Client: My target is an FeS cluster biogenesis domain-containing protein from Carnobacteriaceae: MFLTLTDTAIERLKKIQEQHSGQIALYYNRITGGYACGIVGTFSLKLLTSPSEELNDTIDSTIGKIAVQKERLNDLSENVVLDYKKSKNSLILRSDAGLINDDVTVLDNDNNKLF

The starting antibody Fv, numbered sequentially along each chain, is: VH: QVQLVQSGAEVKKPGASVKVSCKAFGYNFTDYTIHWVRQAPGQGLEWVGWILLKRGRTNYAQKFQGRVTMTRDTSISTAYMELSRLRSDDTAVYYCARSDLLLGLFDIWGQGTMVTVSS VL: DIQMTQSPSSVSASVGDRVTIACRASESIFFFLNWYQQRPGKAPQLLIYAADSLASGVPSRFSGSGSGTDFTLTINSLQPEDFATYYCQQYLDEDHTFGGGTKLEIK

Backbone model:
């Protein structure tokens, strides 16, 4: 399993890291929606600044090792790409099976939205 | 070609201040962070703090908070560390090291600057 | 604050020996650990990053292992130039702290 970060994604992440510290992880964020009966989640990036028991496995990437949640590896494919679309001002995560998330957020260690 | 060159040795009296410079060569200075690390004679490495060179954001070890100031001049690719109210136990070699924003590793180190604090 | 503890503080070994140096973190740092080598009178040099990845130009006799709180640096077939002090460093939080060092002396 490998995460490719495109050059534009790398540039965007460096801009975020100019203001916010942390080590990049691929994090499945459970989002409490407005749904009456459902909690949905999706993959985000997380800037780690403290220990996390949830992030307990690794994958290889263009930038080296990336921390991941072992229980969520089955939600990913053999090849995964993080891209930045300037026209949408959004990070996009795709797999071999297609789009995973077309608006990938970047979270701080406490899950506050940074991007 | 990629290197960090530090200012020369300093001798100071207790209560004075010292300002050490660290000039970068061969790379895009503002794409990195500069860390300052010191080593007292016969002792281990002690992290002092970092400065993010593009915006000048800093983080200091608690031990040095209120006595250390890190700055940079991007026009001459130079980082600075100033330590005030010097004590004899501030006698050490002071290193600068660069760190990539994404990788967090100190791949290039300056040669070190000996700061001696004595009466 | 994440504290790093190295053991032993010093070790004596002969050329050709296998040497293992330990580093323990006070909290899990996952794989966010570097190893540095410092030869006498020189600045430190990066040896291992991300717990187990060799830095450019580092001989394959060096290896790192571990995750979480317990890490090791191993030198296989010790060479005379490996006489140095070795430091671990965590970089998970903003306060990139070092261990106390392990001095390797050649018998």
């Amino acid at each position: 399993m490998f995460l490719t970060l495109t050059d534009t994604a790398i540039e965007r992440l460096k801009k975020i890291q100019e203001q916010h510290s942390g080590q990049i992880a691929l994090y499945y964020n459970r989002i409490t929606g407005g749904y009456a009966c459902g909690i949905v989640g999706t993959f985000s990036l997380k800037l780690l600044t403290s220990p996390s028991e949830e992030l307990n496995d690794t994958i290889d990437s263009t930038i080296g090792k990336i921390a991941v949640q072992k229980e969520r590896l089955n939600d990913l494919s053999e090849n995964v790409v993080l891209d930045y679309k300037k026209s949408k001002n959004s990070l996009i995560l795709r797999s071999d099976a297609g789009l995973i998330n077309d608006d990938v957020t970047v979270l701080d260690n406490d899950n506050n939205k940074l991007f | 070609q990629v290197q960090l060159v530090q200012s020369g040795a300093e001798v100071k009296k207790p209560g004075a201040s010292v300002k050490v410079s660290c000039k970068a060569f061969g790379y895009n200075f503002t794409d990195y962070t500069i860390h300052w690390v010191r080593q007292a004679p016969g002792q281990g490495l002690e992290w002092v703090g970092w400065i993010l060179l593009k915006r000048g954001r800093t983080n200091y070890a608690q031990k040095f908070q209120g006595r250390v100031t890190m700055t940079r001049d991007t026009s001459i690719s130079t980082a600075y560390m100033e330590l005030s109210r010097l004590r004899s136990d501030d006698t050490a070699v002071y290193y600068c090291a660069r760190s990539d924003l994404l990788l967090g590793l100190f791949d290039i180190w300056g040669q070190g600057t000996m700061v001696t604090v004595s009466s | 604050d994440i504290q790093m503890t190295q053991s032993p503080s010093s070790v004596s070994a002969s050329v050709g020996d296998r040497v293992t140096i330990a580093c323990r973190a006070s909290e899990s740092i996952f794989f966010f650990l570097n190893w540095y080598q410092q030869r006498p009178g020189k600045a430190p040099q990066l040896l291992i990053y991300a717990a187990d990845s060799l830095a450019s130009g580092v001989p394959s006799r060096f290896s790192g292992s571990g995750s979480g709180t317990d890490f090791t640096l191993t030198i296989n077939s010790l060479q005379p130039e490996d006489f140095a002090t070795y430091y671990c460093q965590q970089y998970l939080d903003e306060d990139h702290t070092f261990g106390g060092g392990t001095k390797l002396e050649i018998k």

Where do they meet?

Consultant: The heavy-chain loops meet a target helix around Lys14 and Glu18. The light-chain loops cover target strands bearing Gln23, Leu48, Lys65 and Ala67, plus neighboring loops. All structures and outcomes here are computed, not measured.

Client: Is binding gained or reduced with light-chain D93T?

Consultant: Gained, by prediction, so this design becomes the current lead. In CDR-L3, Asp93 grazes target Thr49, while threonine grazes Ser50 too. Such faint contacts don't explain the gain, though heavy-chain contacts also shift around target Gln19 and Ser21.

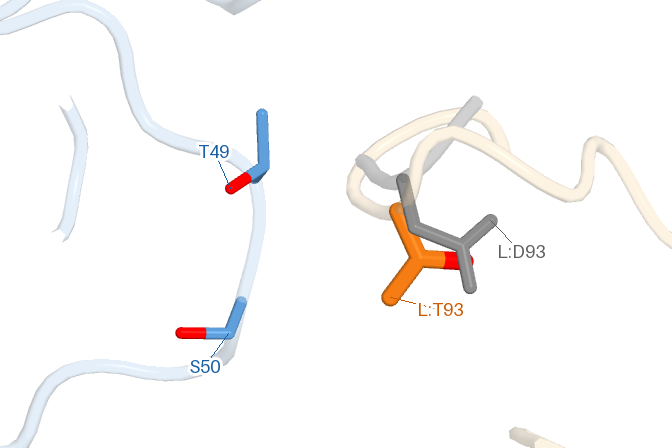
Light-chain D93T, with the old side chain gray, the new one orange, and target Thr49 and Ser50 blue. Throughout, dashed lines are the polar contacts of just the one model drawn; the text counts only contacts that most of the models share.

Client: Do heavy-chain K54R and light-chain F32Y together undermine what the current lead does well?

Consultant: No, they are predicted to build on it, and both carry forward. In CDR-H2, Lys54 only rests against target Glu18 in the preceding design, whereas arginine also forms a salt bridge. In CDR-L1, tyrosine keeps phenylalanine's contact with target Gln23 and reaches Leu48. Heavy-chain Asp100 also gains a salt bridge to target Lys14. Neither swap can take the credit alone.

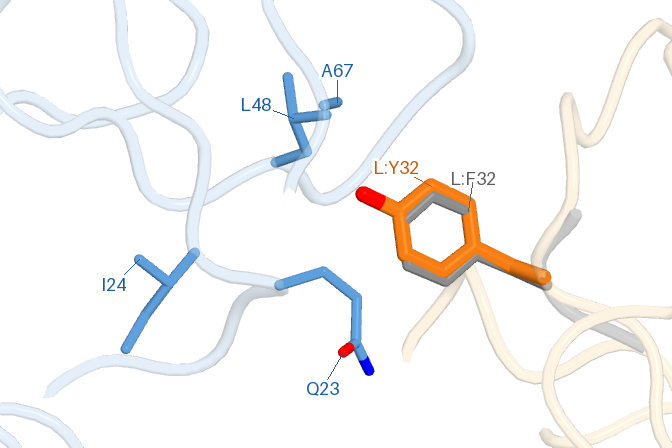
Light-chain F32Y beside target Gln23, Ile24, Leu48 and Ala67.

Client: Suppose I say light-chain D52Y would impair recognition. True?

Consultant: True, predicted recognition suffers, so Asp52 stays. This CDR-L2 aspartate pairs with the positive charge of target Lys65, while tyrosine merely lies against it. Light-chain Ala50 also loses its backbone hydrogen bond to that lysine, and the heavy-chain Asp100 salt bridge goes. Packing seems a poor substitute for charge here.

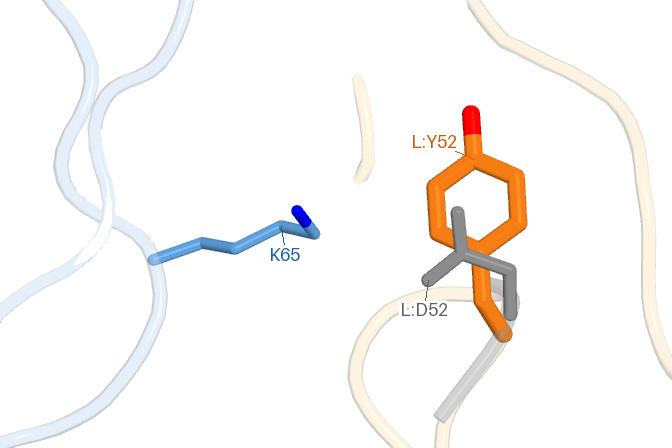
Light-chain D52Y beside target Lys65.

Client: Would light-chain Y91L bind any differently from the current lead?

Consultant: Essentially no differently, as modelled, so it isn't kept. Leucine gives up the CDR-L3 tyrosine's packing against target Gln23 but retains the backbone hydrogen bond to it, suggesting that the ring is dispensable.

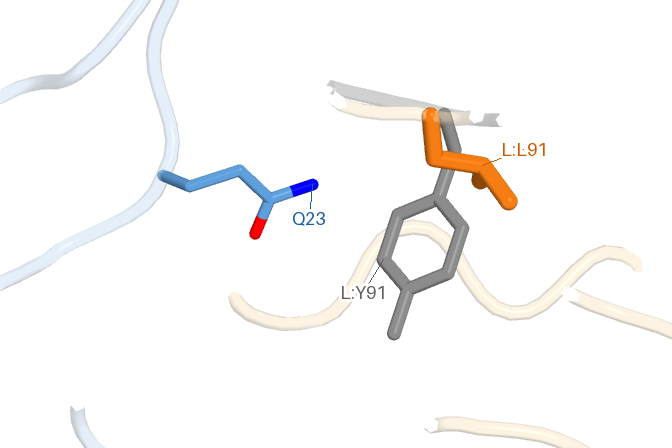
Light-chain Y91L beside target Gln23.

Client: Is binding gained or reduced with heavy-chain W50H plus light-chain F30S?

Consultant: Predicted binding is reduced, and neither swap is kept. Light-chain Phe30 in CDR-L1 spreads across target Leu55, Asn56, Asp57, Thr58 and Ala67, whereas serine only brushes Leu55. Heavy-chain Trp50 in CDR-H2 skims target Ser21, and histidine makes no lasting contact. Losing the broad phenylalanine contact is the likelier cause, but this design doesn't separate the two.

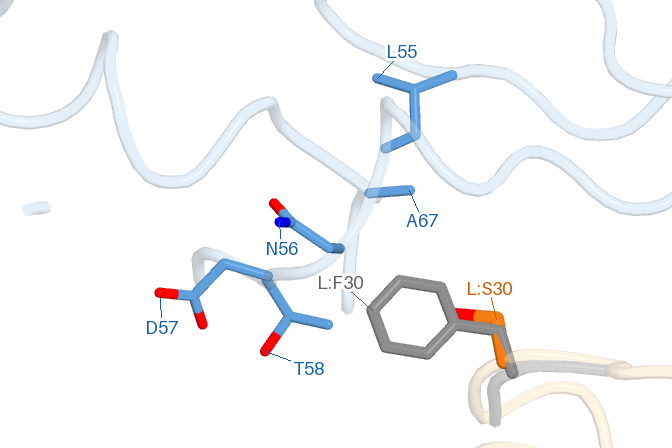
Light-chain F30S beside target Leu55 through Thr58 and Ala67.

Client: Does light-chain Y32T undermine the current lead's strengths?

Consultant: Yes, the predicted loss is large, so Tyr32 stays. Its ring spans target Gln23 and Leu48, while threonine reaches only Gln23. Several heavy-chain contacts rearrange too, with losses at target Glu18 and Lys14. A short, branched side chain probably cannot fill the space an aromatic ring occupies.

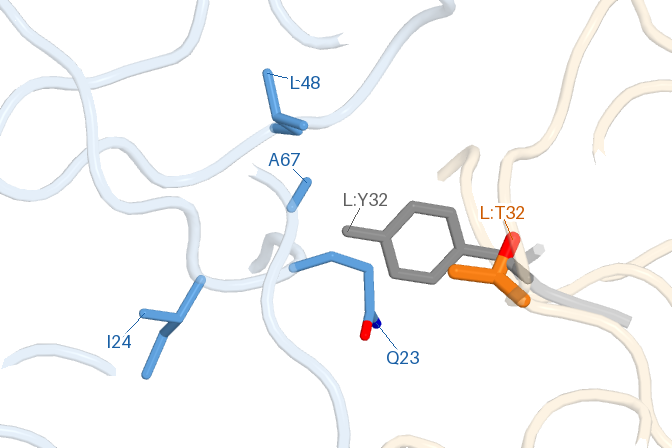
Light-chain Y32T beside target Gln23, Ile24, Leu48 and Ala67.

Client: Suppose I say heavy-chain D100Y would impair recognition. True?

Consultant: Not true; computed recognition stays steady, and the current lead stands. In CDR-H3, aspartate's salt bridge to target Lys14 gives way to a hydrogen bond and packing from tyrosine, apparently an even trade.

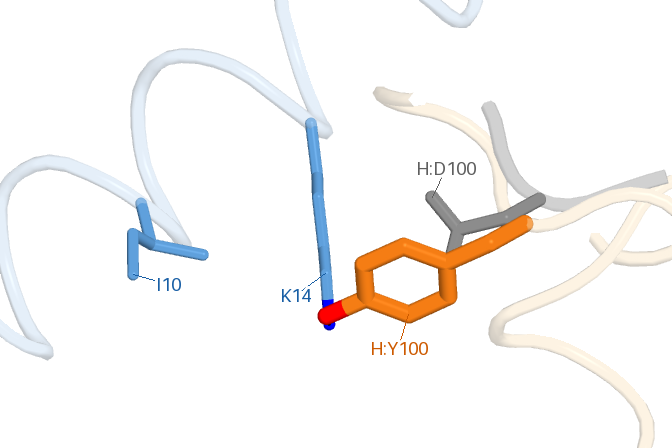
Heavy-chain D100Y beside target Ile10 and Lys14.

Client: Would light-chain Y91N make the antibody bind any differently?

Consultant: Yes, more strongly by prediction, making this the current lead. Asparagine sheds the ring's packing on target Gln23 but keeps the backbone hydrogen bond, and heavy-chain Leu103 adds its own backbone bond to Gln23. Heavy-chain Arg57 moves its hydrogen bond from the backbone of target Glu18 to that of Gln19, while heavy-chain Asp100 loses its salt bridge. Since leucine brings no gain at this position, a compact polar residue may be what lets CDR-H3 settle.

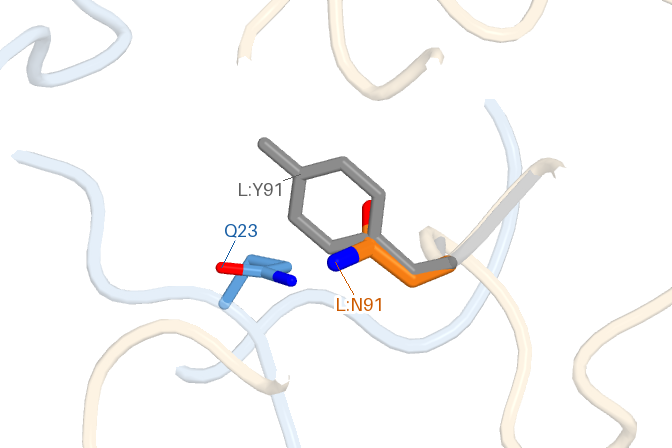
Light-chain Y91N beside target Gln23.

Client: Is binding gained or reduced with heavy-chain L52S?

Consultant: Neither; predicted binding is unchanged, and Leu52 stays in CDR-H2. Serine keeps leucine's contact with target Glu18 and adds a hydrogen bond. Heavy-chain Arg54 and Arg55 gain backbone bonds to that glutamate, but Arg54 loses its salt bridge, so the changes may cancel.

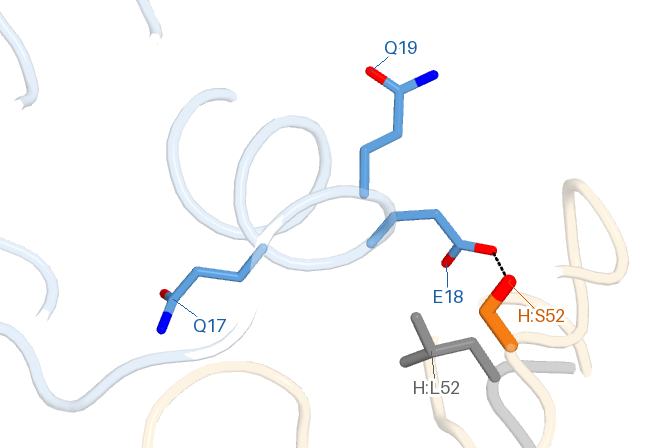
Heavy-chain L52S beside target Gln17, Glu18 and Gln19.

Client: With light-chain Asn91 in place, does light-chain D52Y undermine the current lead?

Consultant: Yes, it is predicted to, and it is set aside. Again, packing replaces the salt bridge to target Lys65, and light-chain Ala50 loses its backbone bond. This time there is no heavy-chain Asp100 bridge to lose, which points more firmly to a local cause.

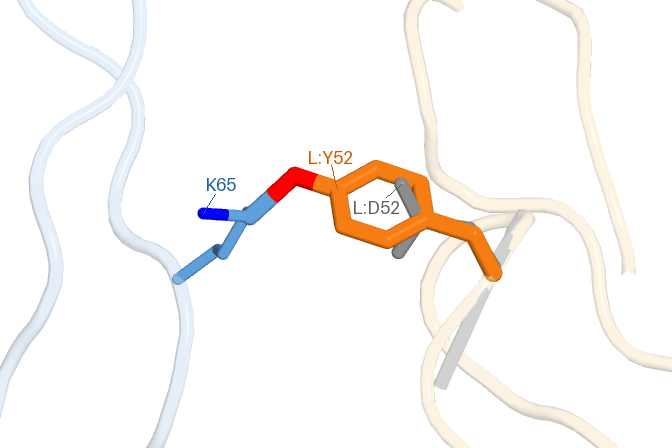
Light-chain D52Y with target Lys65.

Client: Suppose I say light-chain F30L would impair recognition. True?

Consultant: Not true; modelled recognition holds level, and Phe30 stays. Leucine covers less of phenylalanine's patch, keeping target Asn56 and Ala67. Nearby, light-chain Phe31 picks up target Ile66, while light-chain Tyr32 loses target Leu48. A smaller hydrophobic side chain appears sufficient.

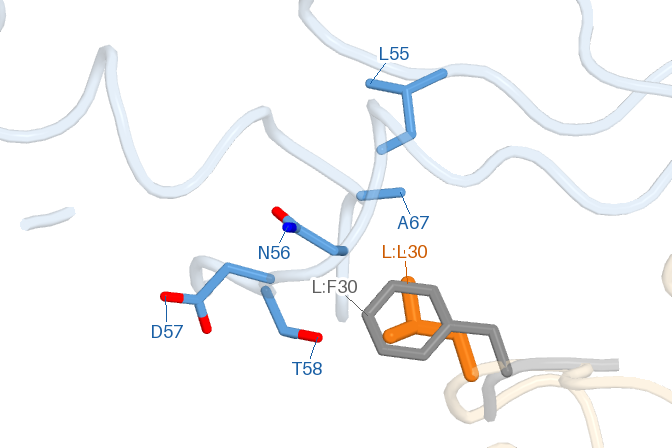
Light-chain F30L beside target Leu55 through Thr58 and Ala67.

Client: Would light-chain T93H leave binding any different?

Consultant: No, essentially the same is expected, so Thr93 stays. Histidine rests against target Ser50, which threonine only grazes, and light-chain Leu92 gains contact with target Thr49. Heavy-chain Arg57 loses its bond to target Gln19, perhaps offsetting that.

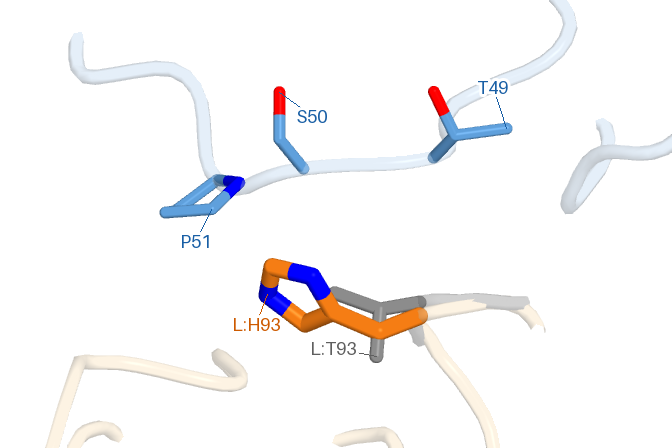
Light-chain T93H beside target Thr49, Ser50 and Pro51.

Client: Is binding gained or reduced with heavy-chain R57T and L103Q together?

Consultant: Neither, by prediction, and the pair isn't kept. In CDR-H2, threonine loses arginine's hydrogen bond to the target Gln19 backbone and finds no stable replacement. In CDR-H3, glutamine preserves leucine's backbone bond to target Gln23 and adds a bond to the target Ile63 backbone. The swaps may compensate, or each may matter little.

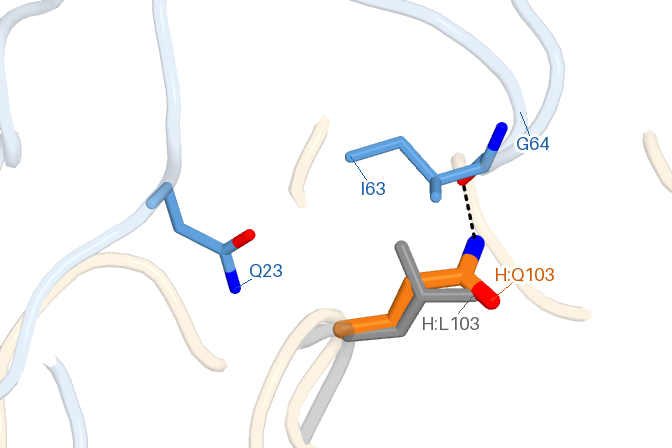
Heavy-chain L103Q beside target Gln23, Ile63 and Gly64.

Client: Does light-chain F30N undermine what the current lead does well?

Consultant: Yes, computed binding weakens, so Phe30 remains. Asparagine hydrogen-bonds to the backbones of target Ser52 and Leu55 but abandons the ring's broad packing, and heavy-chain Arg57 loses its bond to target Gln19. Alongside the leucine and serine designs, this suggests that hydrophobic coverage matters more here than added hydrogen bonds.

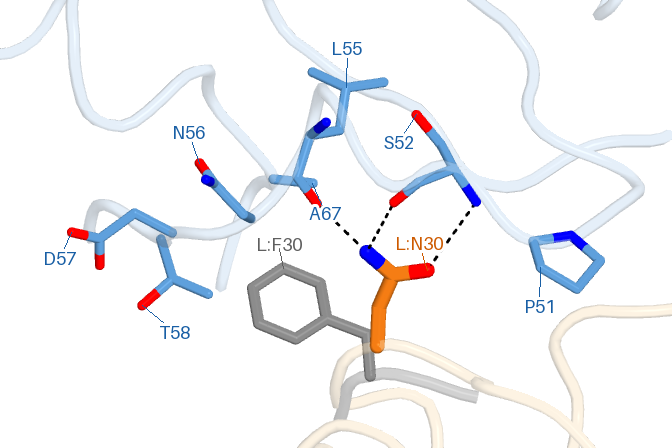
Light-chain F30N beside target Pro51, Ser52, Leu55 through Thr58 and Ala67.

Client: Which design comes out best overall?

Consultant: The one carrying heavy-chain K54R and light-chain F32Y, Y91N and D93T. It is predicted to bind far better than the start, with a confidently modelled interface: VH: QVQLVQSGAEVKKPGASVKVSCKAFGYNFTDYTIHWVRQAPGQGLEWVGWILLRRGRTNYAQKFQGRVTMTRDTSISTAYMELSRLRSDDTAVYYCARSDLLLGLFDIWGQGTMVTVSS VL: DIQMTQSPSSVSASVGDRVTIACRASESIFFYLNWYQQRPGKAPQLLIYAADSLASGVPSRFSGSGSGTDFTLTINSLQPEDFATYYCQQNLTEDHTFGGGTKLEIK

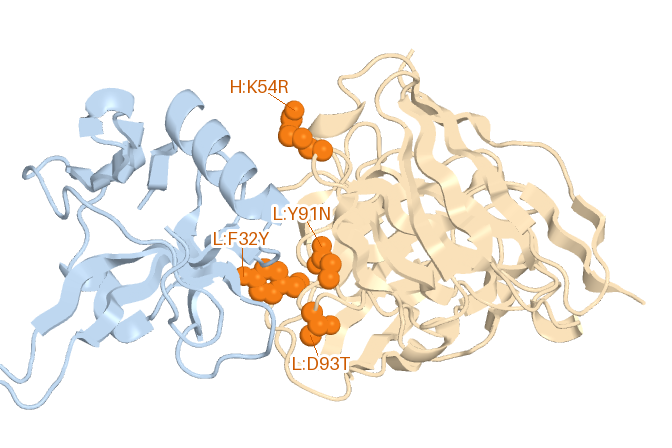
The whole final complex, with the target pale blue, the binder pale orange, and side chains that differ from the start as orange spheres.

Client: What does this target want from a binder?

Consultant: On the light-chain side, the predictions favor phenylalanine or leucine at position 30 over target Asn56 and Ala67, an aromatic such as tyrosine at 32 against target Gln23 and Leu48, and aspartate at 52 facing target Lys65. They prefer asparagine at 91 beside target Gln23, and threonine or histidine over aspartate at 93.

On the heavy-chain side, the favored design pairs Arg54 with target Glu18, lays Leu101 and Leu102 against target Lys14, and bonds the Leu103 backbone to target Gln23, though none of these is tested alone. Heavy-chain positions 52 and 100 tolerate the alternatives tried.

The predictions argue against a small polar residue at light-chain 30, shrinking light-chain 32 to threonine, or trading the charge at light-chain 52 for an aromatic ring.